The target is a phosphohydrolase.

Target sequence: MYRINTYYGHTIDYIKPDPNEIDIRDIAHNLSFENRFIGQTAEPYSVAQHCVLGSYIFEEMGLPELAFLFLLHDAAEAYLKDIPTPLKHLLSEPYRNIEDRFNLAIHQRFNVEYKKLPAIKSMDLSMLATEKEQLLPPASVEWPQLKGVSPANIAIVFWQPHQAESAYLAQFKHLTEILNYGDK

Starting binder: MSEEELKRLLKAFREIIEILKGKPKEDYYRIFKEYMKKHFGPEIEKDEDFLQLFYIFVLQNLFKGEDPNENNKLALRQVLGL

Backbone model:
């Protein structure tokens, strides 16, 4: 059995996710309960909040299309969880193939192209640098992927899950409207 | 990337920051692209990934309010993969 039922009443097939079963309400809900860093922060810090904050920064930069893509870049984690990179490495290509199928289905559902954009990666690293500096205890080992990366000029205040969920949905609706993306 | 090209980009970075100060945020990307086209030629518009990365680098430093320094040179190389 490779299927689950979602909170908002959809059926997700982990072999072949159907874009028609993907609902932004399930994504916002699940990401708001999905904590980054396997819970290694002093308070819960959700994937939803991470996506919203980076999306806000892109929008402030005048890049609303990138803001929309950043909001969605971790949406597959609503179904797969936030798996730390070392573990993804051990899980290897079978896991990456599942993750790619979910990303493709999600982007298809919302009528945007799934592709790996350097700008999305750059913001994701900037957010990671910000989160490491503000939310994690000091590390004994440097993170080479963050070398030369500038943290964002924001102060992170932990959101409750329902705050993160509401902010995620509000940002999705807002960007859909200003970009004229219609019936998302 | 040559040292000469890096110096051109650092000069552009400093000048663009000053131009954007006092402008409405909705005009930022347009002003940035016009500057880049004027100073690097119209073919620069074909490299959207580069323009977006360099613009993000510029805006991140603008939002910080810090003056450009040697750390910007290293960061620029790393962000652009150069």
């Amino acid at each position: 059995m490779y299927r689950i039922n979602t909170y908002y009443g959809h059926t997700i097939d982990y072999i072949k996710p159907d874009p028609n079963e993907i609902d932004i309400r399930d994504i916002a809900h699940n990401l708001s309960f999905e904590n980054r860093f396997i819970g290694q922060t002093a308070e819960p810090y959700s994937v939803a909040q991470h996506c919203v904050l980076g999306s806000y920064i892109f929008e402030e930069m005048g890049l609303p299309e990138l803001a929309f893509l950043f909001l969605l870049h971790d949406a597959a984690e609503a179904y797969l969880k936030d798996i730390p990179t070392p573990l993804k490495h051990l899980l290897s290509e079978p896991y990456r193939n599942i993750e790619d199928r979910f990303n493709l289905a999600i982007h298809q559902r919302f009528n945007v192209e799934y592709k790996k954009l350097p700008a999305i990666k750059s913001m994701d690293l900037s957010m990671l640098a910000t989160e490491k500096e503000q939310l994690l205890p000091p590390a004994s080992v440097e993170w080479p992927q963050l070398k030369g990366v500038s943290p964002a000029n924001i102060a992170i205040v932990f959101w409750q899950p329902h705050q993160a969920e509401s902010a995620y949905l509000a940002q999705f609706k807002h960007l859909t409207e200003i970009l004229n993306y219609g019936d998302k | 990337m040559s040292e000469e090209e890096l110096k051109r980009l650092l000069k552009a970075f400093r000048e663009i920051i000053e131009i954007l100060k006092g402008k409405p945020k909705e005009d930022y990307y347009r002003i940035f692209k016009e500057y880049m086209k004027k100073h690097f030629g119209p073919e620069i518009e074909k490299d959207e990934d580069f323009l977006q990365l360099f613009y993000i680098f510029v805006l991140q430093n603008l939002f910080k309010g810090e003056d450009p320094n040697e750390n910007n040179k290293l960061a620029l190389r790393q962000v652009l993969g150069l």

Every structure and binding outcome we discuss is a prediction from a modeled interface, and none has been measured.

## Position 74

Here is the binder carrying L to P at position 74, which is predicted to bind better than the starting design. This position lies in the binder's fifth helix, and neither leucine nor proline keeps a steady contact with the target. Nearby, though, binder Q78 picks up packing against target G148.

Proline restricts the backbone and often bends a helix, so it may help by adjusting how this segment meets the target loop. The variant becomes our incumbent, the best design so far and the one we build on.

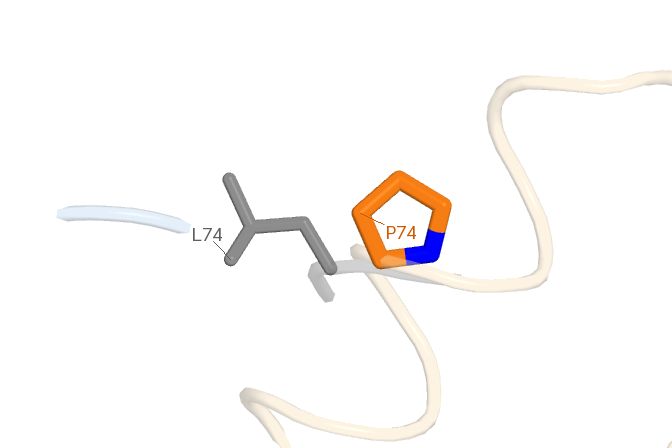
L to P at position 74, with the old side chain in gray and the new one in orange; target residues, blue in these close-ups, are too distant to appear here. Throughout, dashed lines are the polar contacts of just the one model drawn; the text goes by what most predictions agree on, which may be fewer bonds.

## Positions 25 and 63

The predicted consequence of K to R at position 25, together with F to Q at position 63, is roughly preserved binding. In the binder's second helix, K25 packs against target E60 and forms a salt bridge with it. Arginine keeps the bridge without the packing.

In the fourth helix, binder F63 rests against target E60 and M61, and its backbone hydrogen bonds to target N153. Glutamine only grazes N153, and binder Q78 also loses its packing against target K147. The pair appears tolerated, perhaps because the salt bridge survives, but we cannot separate the two effects. We keep the incumbent.

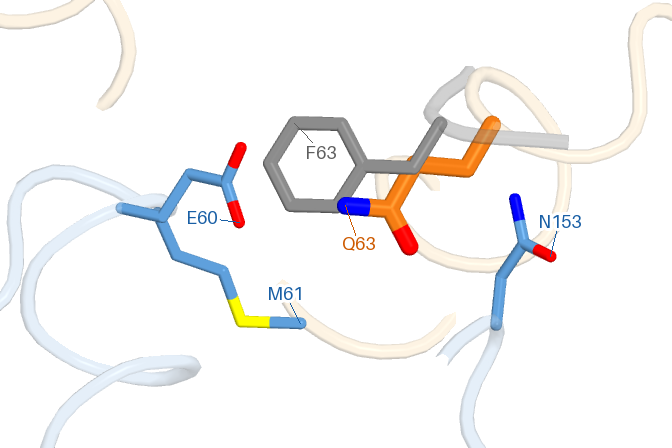
F to Q at position 63, with target E60, M61 and N153.

## Leucine at position 25

So here's the deal with K to L at position 25: predicted binding is far worse. Lysine offers target E60 both a hydrocarbon stem to lean on and a positive charge to pair with. With leucine, the binder cannot be placed reliably, so we have no new contacts to trust.

Arginine kept the charge in a tolerated variant and leucine removes it, which suggests that the salt bridge matters. K25 stays.

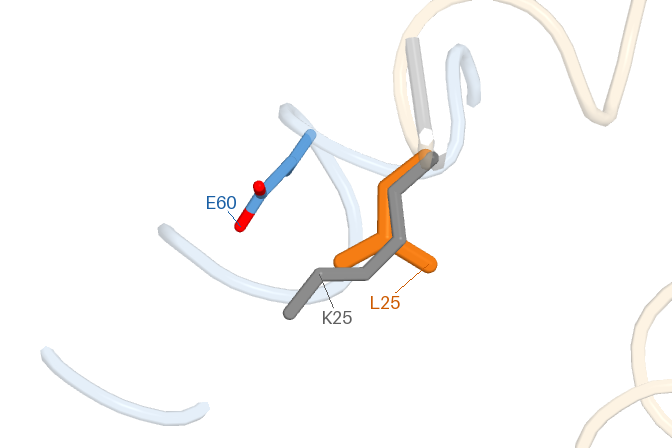
K to L at position 25, with target E60 and the old binder superimposed on the new pose.

## Position 64

What K to R at position 64 does, basically, is leave predicted binding about where it was. Binder K64, in the fourth helix, hydrogen bonds to S150 in a target loop. Arginine retains that bond, adds one to the backbone of target P151, and lies against target N153. Binder Q60 also gains packing against target M61.

Arginine's broad tip is well suited to hydrogen bonding, yet the added contacts bring no clear advantage. Either positive side chain seems to serve, and the incumbent keeps its lysine.

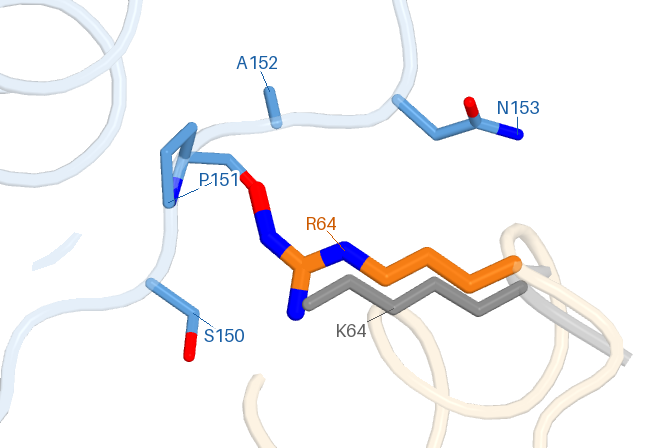
K to R at position 64, with target S150, P151, A152 and N153.

## Position 55

The computed binding call for Y to F at position 55 is a large loss. In the incumbent, this fourth-helix tyrosine hydrogen bonds to the backbone of target M61 and packs against target L63. The phenylalanine variant has no dependable placement on the target.

This is a clean comparison, because the ring remains and only the hydroxyl goes. We can infer that the hydroxyl's bond to the target backbone is an important anchor. We retain Y55.

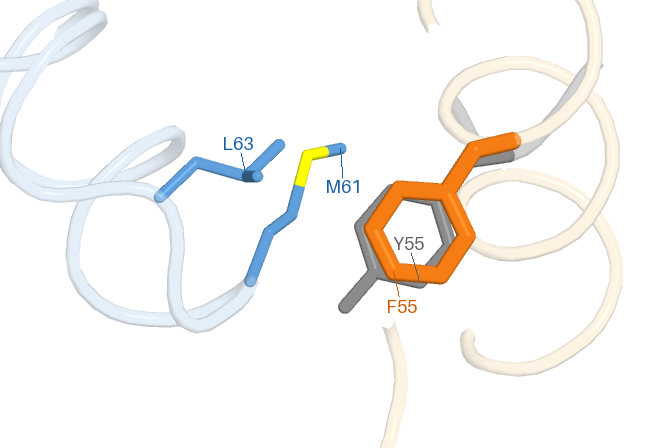
Y to F at position 55, with target M61 and L63.

## Position 53

Now take the binder carrying L to K at position 53, which falls far below the incumbent in predicted binding. Binder L53, also in the fourth helix, sits against target P118. Once it becomes lysine, the arrangement of the complex is uncertain.

A proline ring presents a nonpolar surface that suits leucine. Lysine probably pays a price for bringing a charge to that surface, and the substitution is dropped.

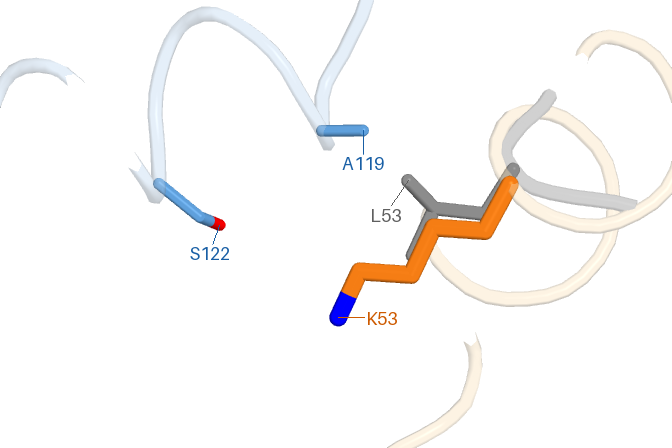
L to K at position 53, with target A119 and S122 and the old binder superimposed on the new pose.

## Position 28

The consequence of Y to L at position 28 is stronger predicted binding. The tyrosine, in the binder's second helix, has no consistent contact with the target, and the leucine only brushes target M61.

So faint a contact hardly explains the gain. The smaller side chain may let the binder's helices settle more favorably, but that is conjecture. L28 joins P74 in the new incumbent.

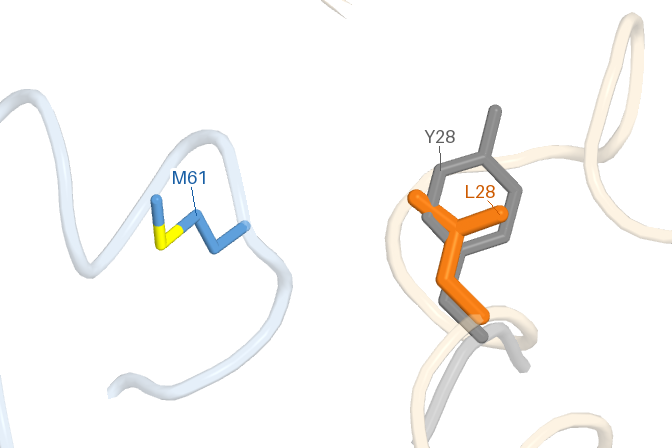
Y to L at position 28, with target M61.

## Position 60

Here's the deal with Q to T at position 60: the variant is expected to bind worse. From the fourth helix, binder Q60 hydrogen bonds to S126 in a target helix. Threonine loses that bond and makes only glancing contact with target M61 and S150.

Both side chains are polar, so the likely issue is reach: threonine holds its hydroxyl close to the backbone, while glutamine extends its amide well out. Q60 stays.

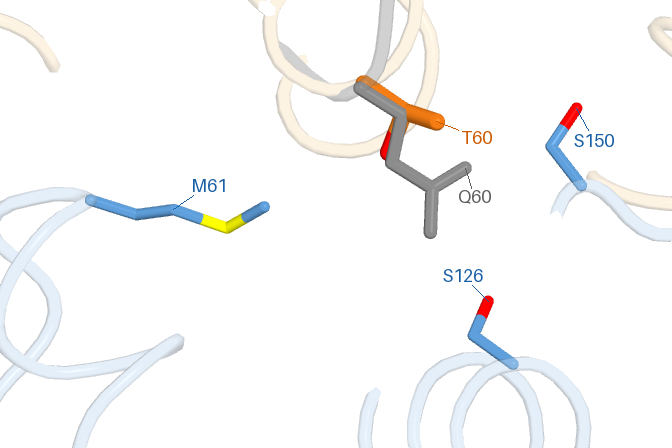
Q to T at position 60, with target M61, S126 and S150.

## Position 56

What I to Y at position 56 does is sharply reduce modeled binding. Binder I56, in the middle of the fourth helix, nestles among target F58, M61 and A119, a nonpolar patch formed by helical residues. The tyrosine variant yields no trustworthy pose.

A plausible reading is that the patch fits a compact hydrophobic side chain and has too little room for a long aromatic one with a polar tip. We keep I56.

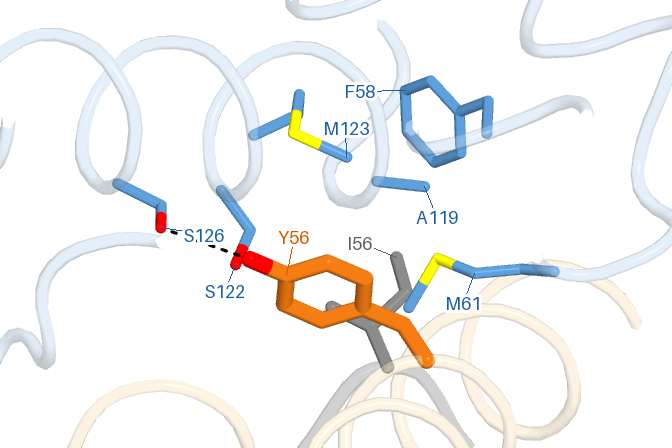
I to Y at position 56, with target F58, M61, A119, S122, M123 and S126.

## Positions 25 and 52

The binding call for K to N at position 25, combined with Q to F at position 52, is a large predicted loss. In the incumbent, K25 pairs with target E60, while Q52, in the fourth helix, lies against target L66 and A119. Where the variant would sit is unclear.

Asparagine cannot supply the salt bridge, which echoes what we saw with leucine at position 25. But phenylalanine might also crowd its neighbors, so we cannot assign the loss to either substitution alone. Neither is carried forward.

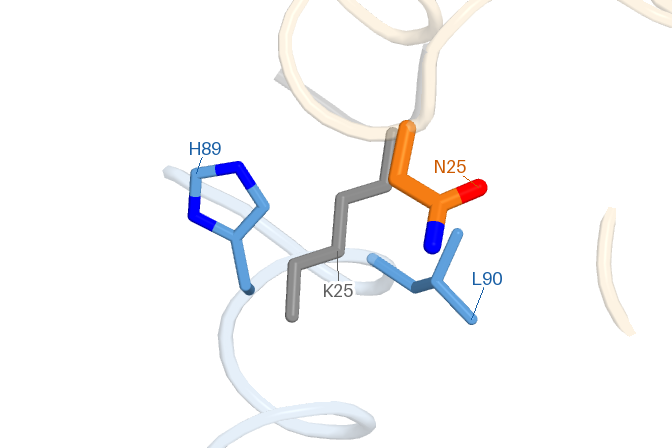
K to N at position 25, with target H89 and L90 and the old binder superimposed on the new pose.

## Position 29

Here we have the binder carrying Y to I at position 29, which is predicted to bind far less well than the incumbent. Binder Y29 reaches from the second helix to pack against L63 in a target loop. With isoleucine, no reliable bound arrangement emerges.

Being hydrophobic is apparently not enough here. The shorter, branched side chain may lack the reach and flat face that the ring offers to target L63. Y29 remains.

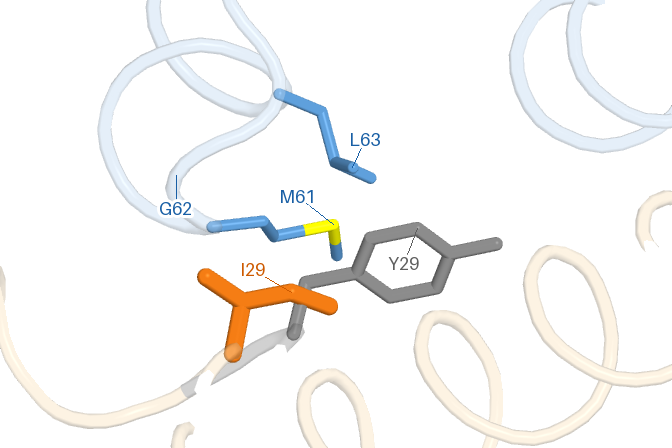
Y to I at position 29, with target M61, G62 and L63.

## Aspartate at position 52

The expected consequence of Q to D at position 52 is greatly weakened binding. Although binder Q52 is polar, its role at the interface is to pack against nonpolar target L66 and A119. The aspartate variant is too uncertainly placed for us to read its contacts.

Aspartate is shorter and negatively charged, so it may give up packing while putting a charge in unfavorable surroundings. This time position 52 is changed alone, and it appears sensitive in its own right. We keep the glutamine.

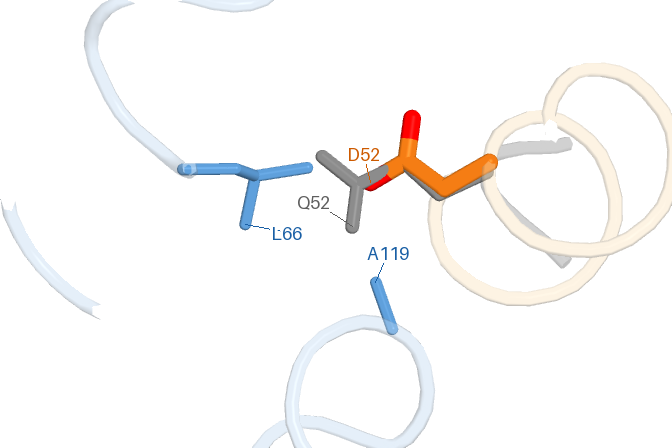
Q to D at position 52, with target L66 and A119.

## Methionine at position 25

So here's the story with K to M at position 25: computed binding is much worse. Methionine is long and flexible like lysine, and could in principle reproduce its packing against target E60, but it cannot form the salt bridge. The variant settles into no convincing pose.

Every variant with an uncharged residue here has fared badly, while the one with arginine held level. Positive charge is the simplest explanation, and K25 stays.

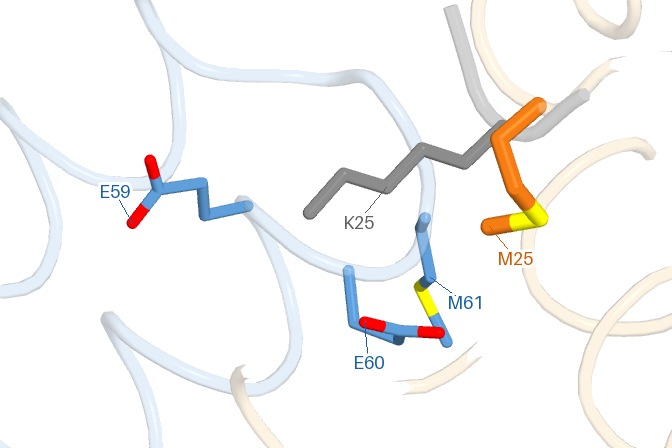
K to M at position 25, with target E59, E60 and M61.

## Positions 59 and 63

What L to M at position 59 and F to M at position 63 do together is boost predicted binding. Both fourth-helix positions pack against target M61 before and after, and position 63 keeps its backbone hydrogen bond to target N153. Next door, binder K64 gains packing against N153 and recovers a hydrogen bond to target S150 that the incumbent's model lacks.

Flexible methionines may mold more closely around target M61, though we cannot say which substitution is responsible. Both enter the incumbent.

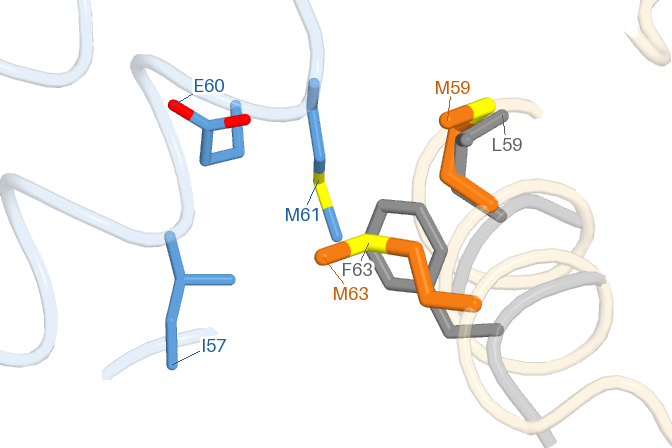
L to M at position 59 and F to M at position 63, with target I57, E60 and M61.

## Position 13

The modeled binding call for F to A at position 13 is a gain. This position is in the binder's first helix, and neither residue makes lasting contact with the target. Elsewhere, binder Q78 gains packing against target V149, while binder K64 loses its hydrogen bond to target S150.

That trade does not clearly explain the result. Removing a bulky ring may act indirectly, through the binder's own packing. A13 is carried forward.

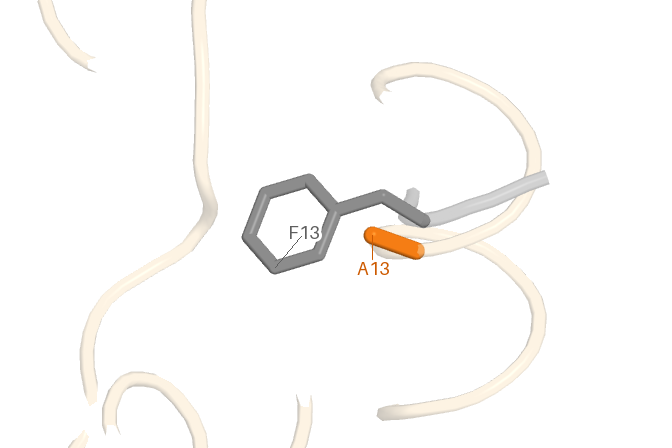
F to A at position 13, with no target residue near enough to be drawn.

## What this target wants

The best design overall is: MSEEELKRLLKAAREIIEILKGKPKEDLYRIFKEYMKKHFGPEIEKDEDFLQLFYIFVMQNLMKGEDPNENNKPALRQVLGL

It carries F to A at position 13, Y to L at position 28, L to M at position 59, F to M at position 63 and L to P at position 74. It is predicted to bind far better than the starting design, and its interface is modeled with confidence.

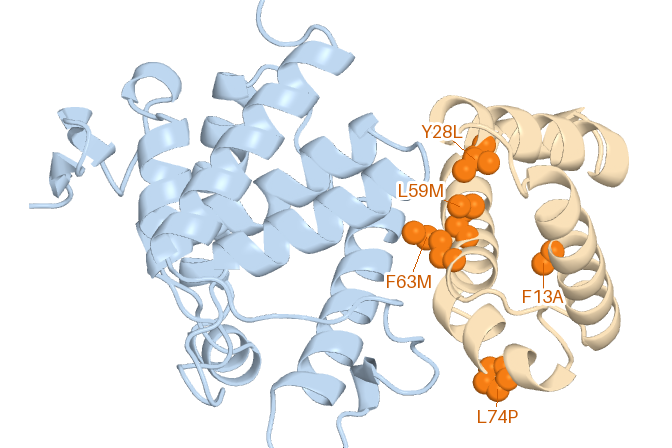
The whole final complex, with the target in pale blue, the binder in pale orange and the side chains that differ from the start as orange spheres.

The predictions favor a binder whose fourth helix covers the nonpolar surface around target M61. On that helix, they favor a compact hydrophobic I56 against target F58, M61 and A119, a nonpolar L53 against target P118, and a neutral Q52 against target L66 and A119. Binder D49 also meets P118, but was never varied. Methionines at binder positions 59 and 63 are favored as a pair.

Around that packing, the predictions favor specific polar partners: a positive charge at binder position 25 for target E60, the hydroxyl of binder Y55 for the backbone of target M61, and the reach of binder Q60 for target S126. They also prefer the ring of binder Y29 against target L63, and accept either lysine or arginine at binder position 64. Binder A13, L28 and P74 are favored despite little or no direct contact, so positions outside the interface deserve attention too.

What the predictions advise against in the binder is removing the charge at 25 or the hydroxyl at 55, shortening the side chain at 29 or 60, introducing a charge like aspartate at 52 or lysine at 53, and putting a bulky ring at 56.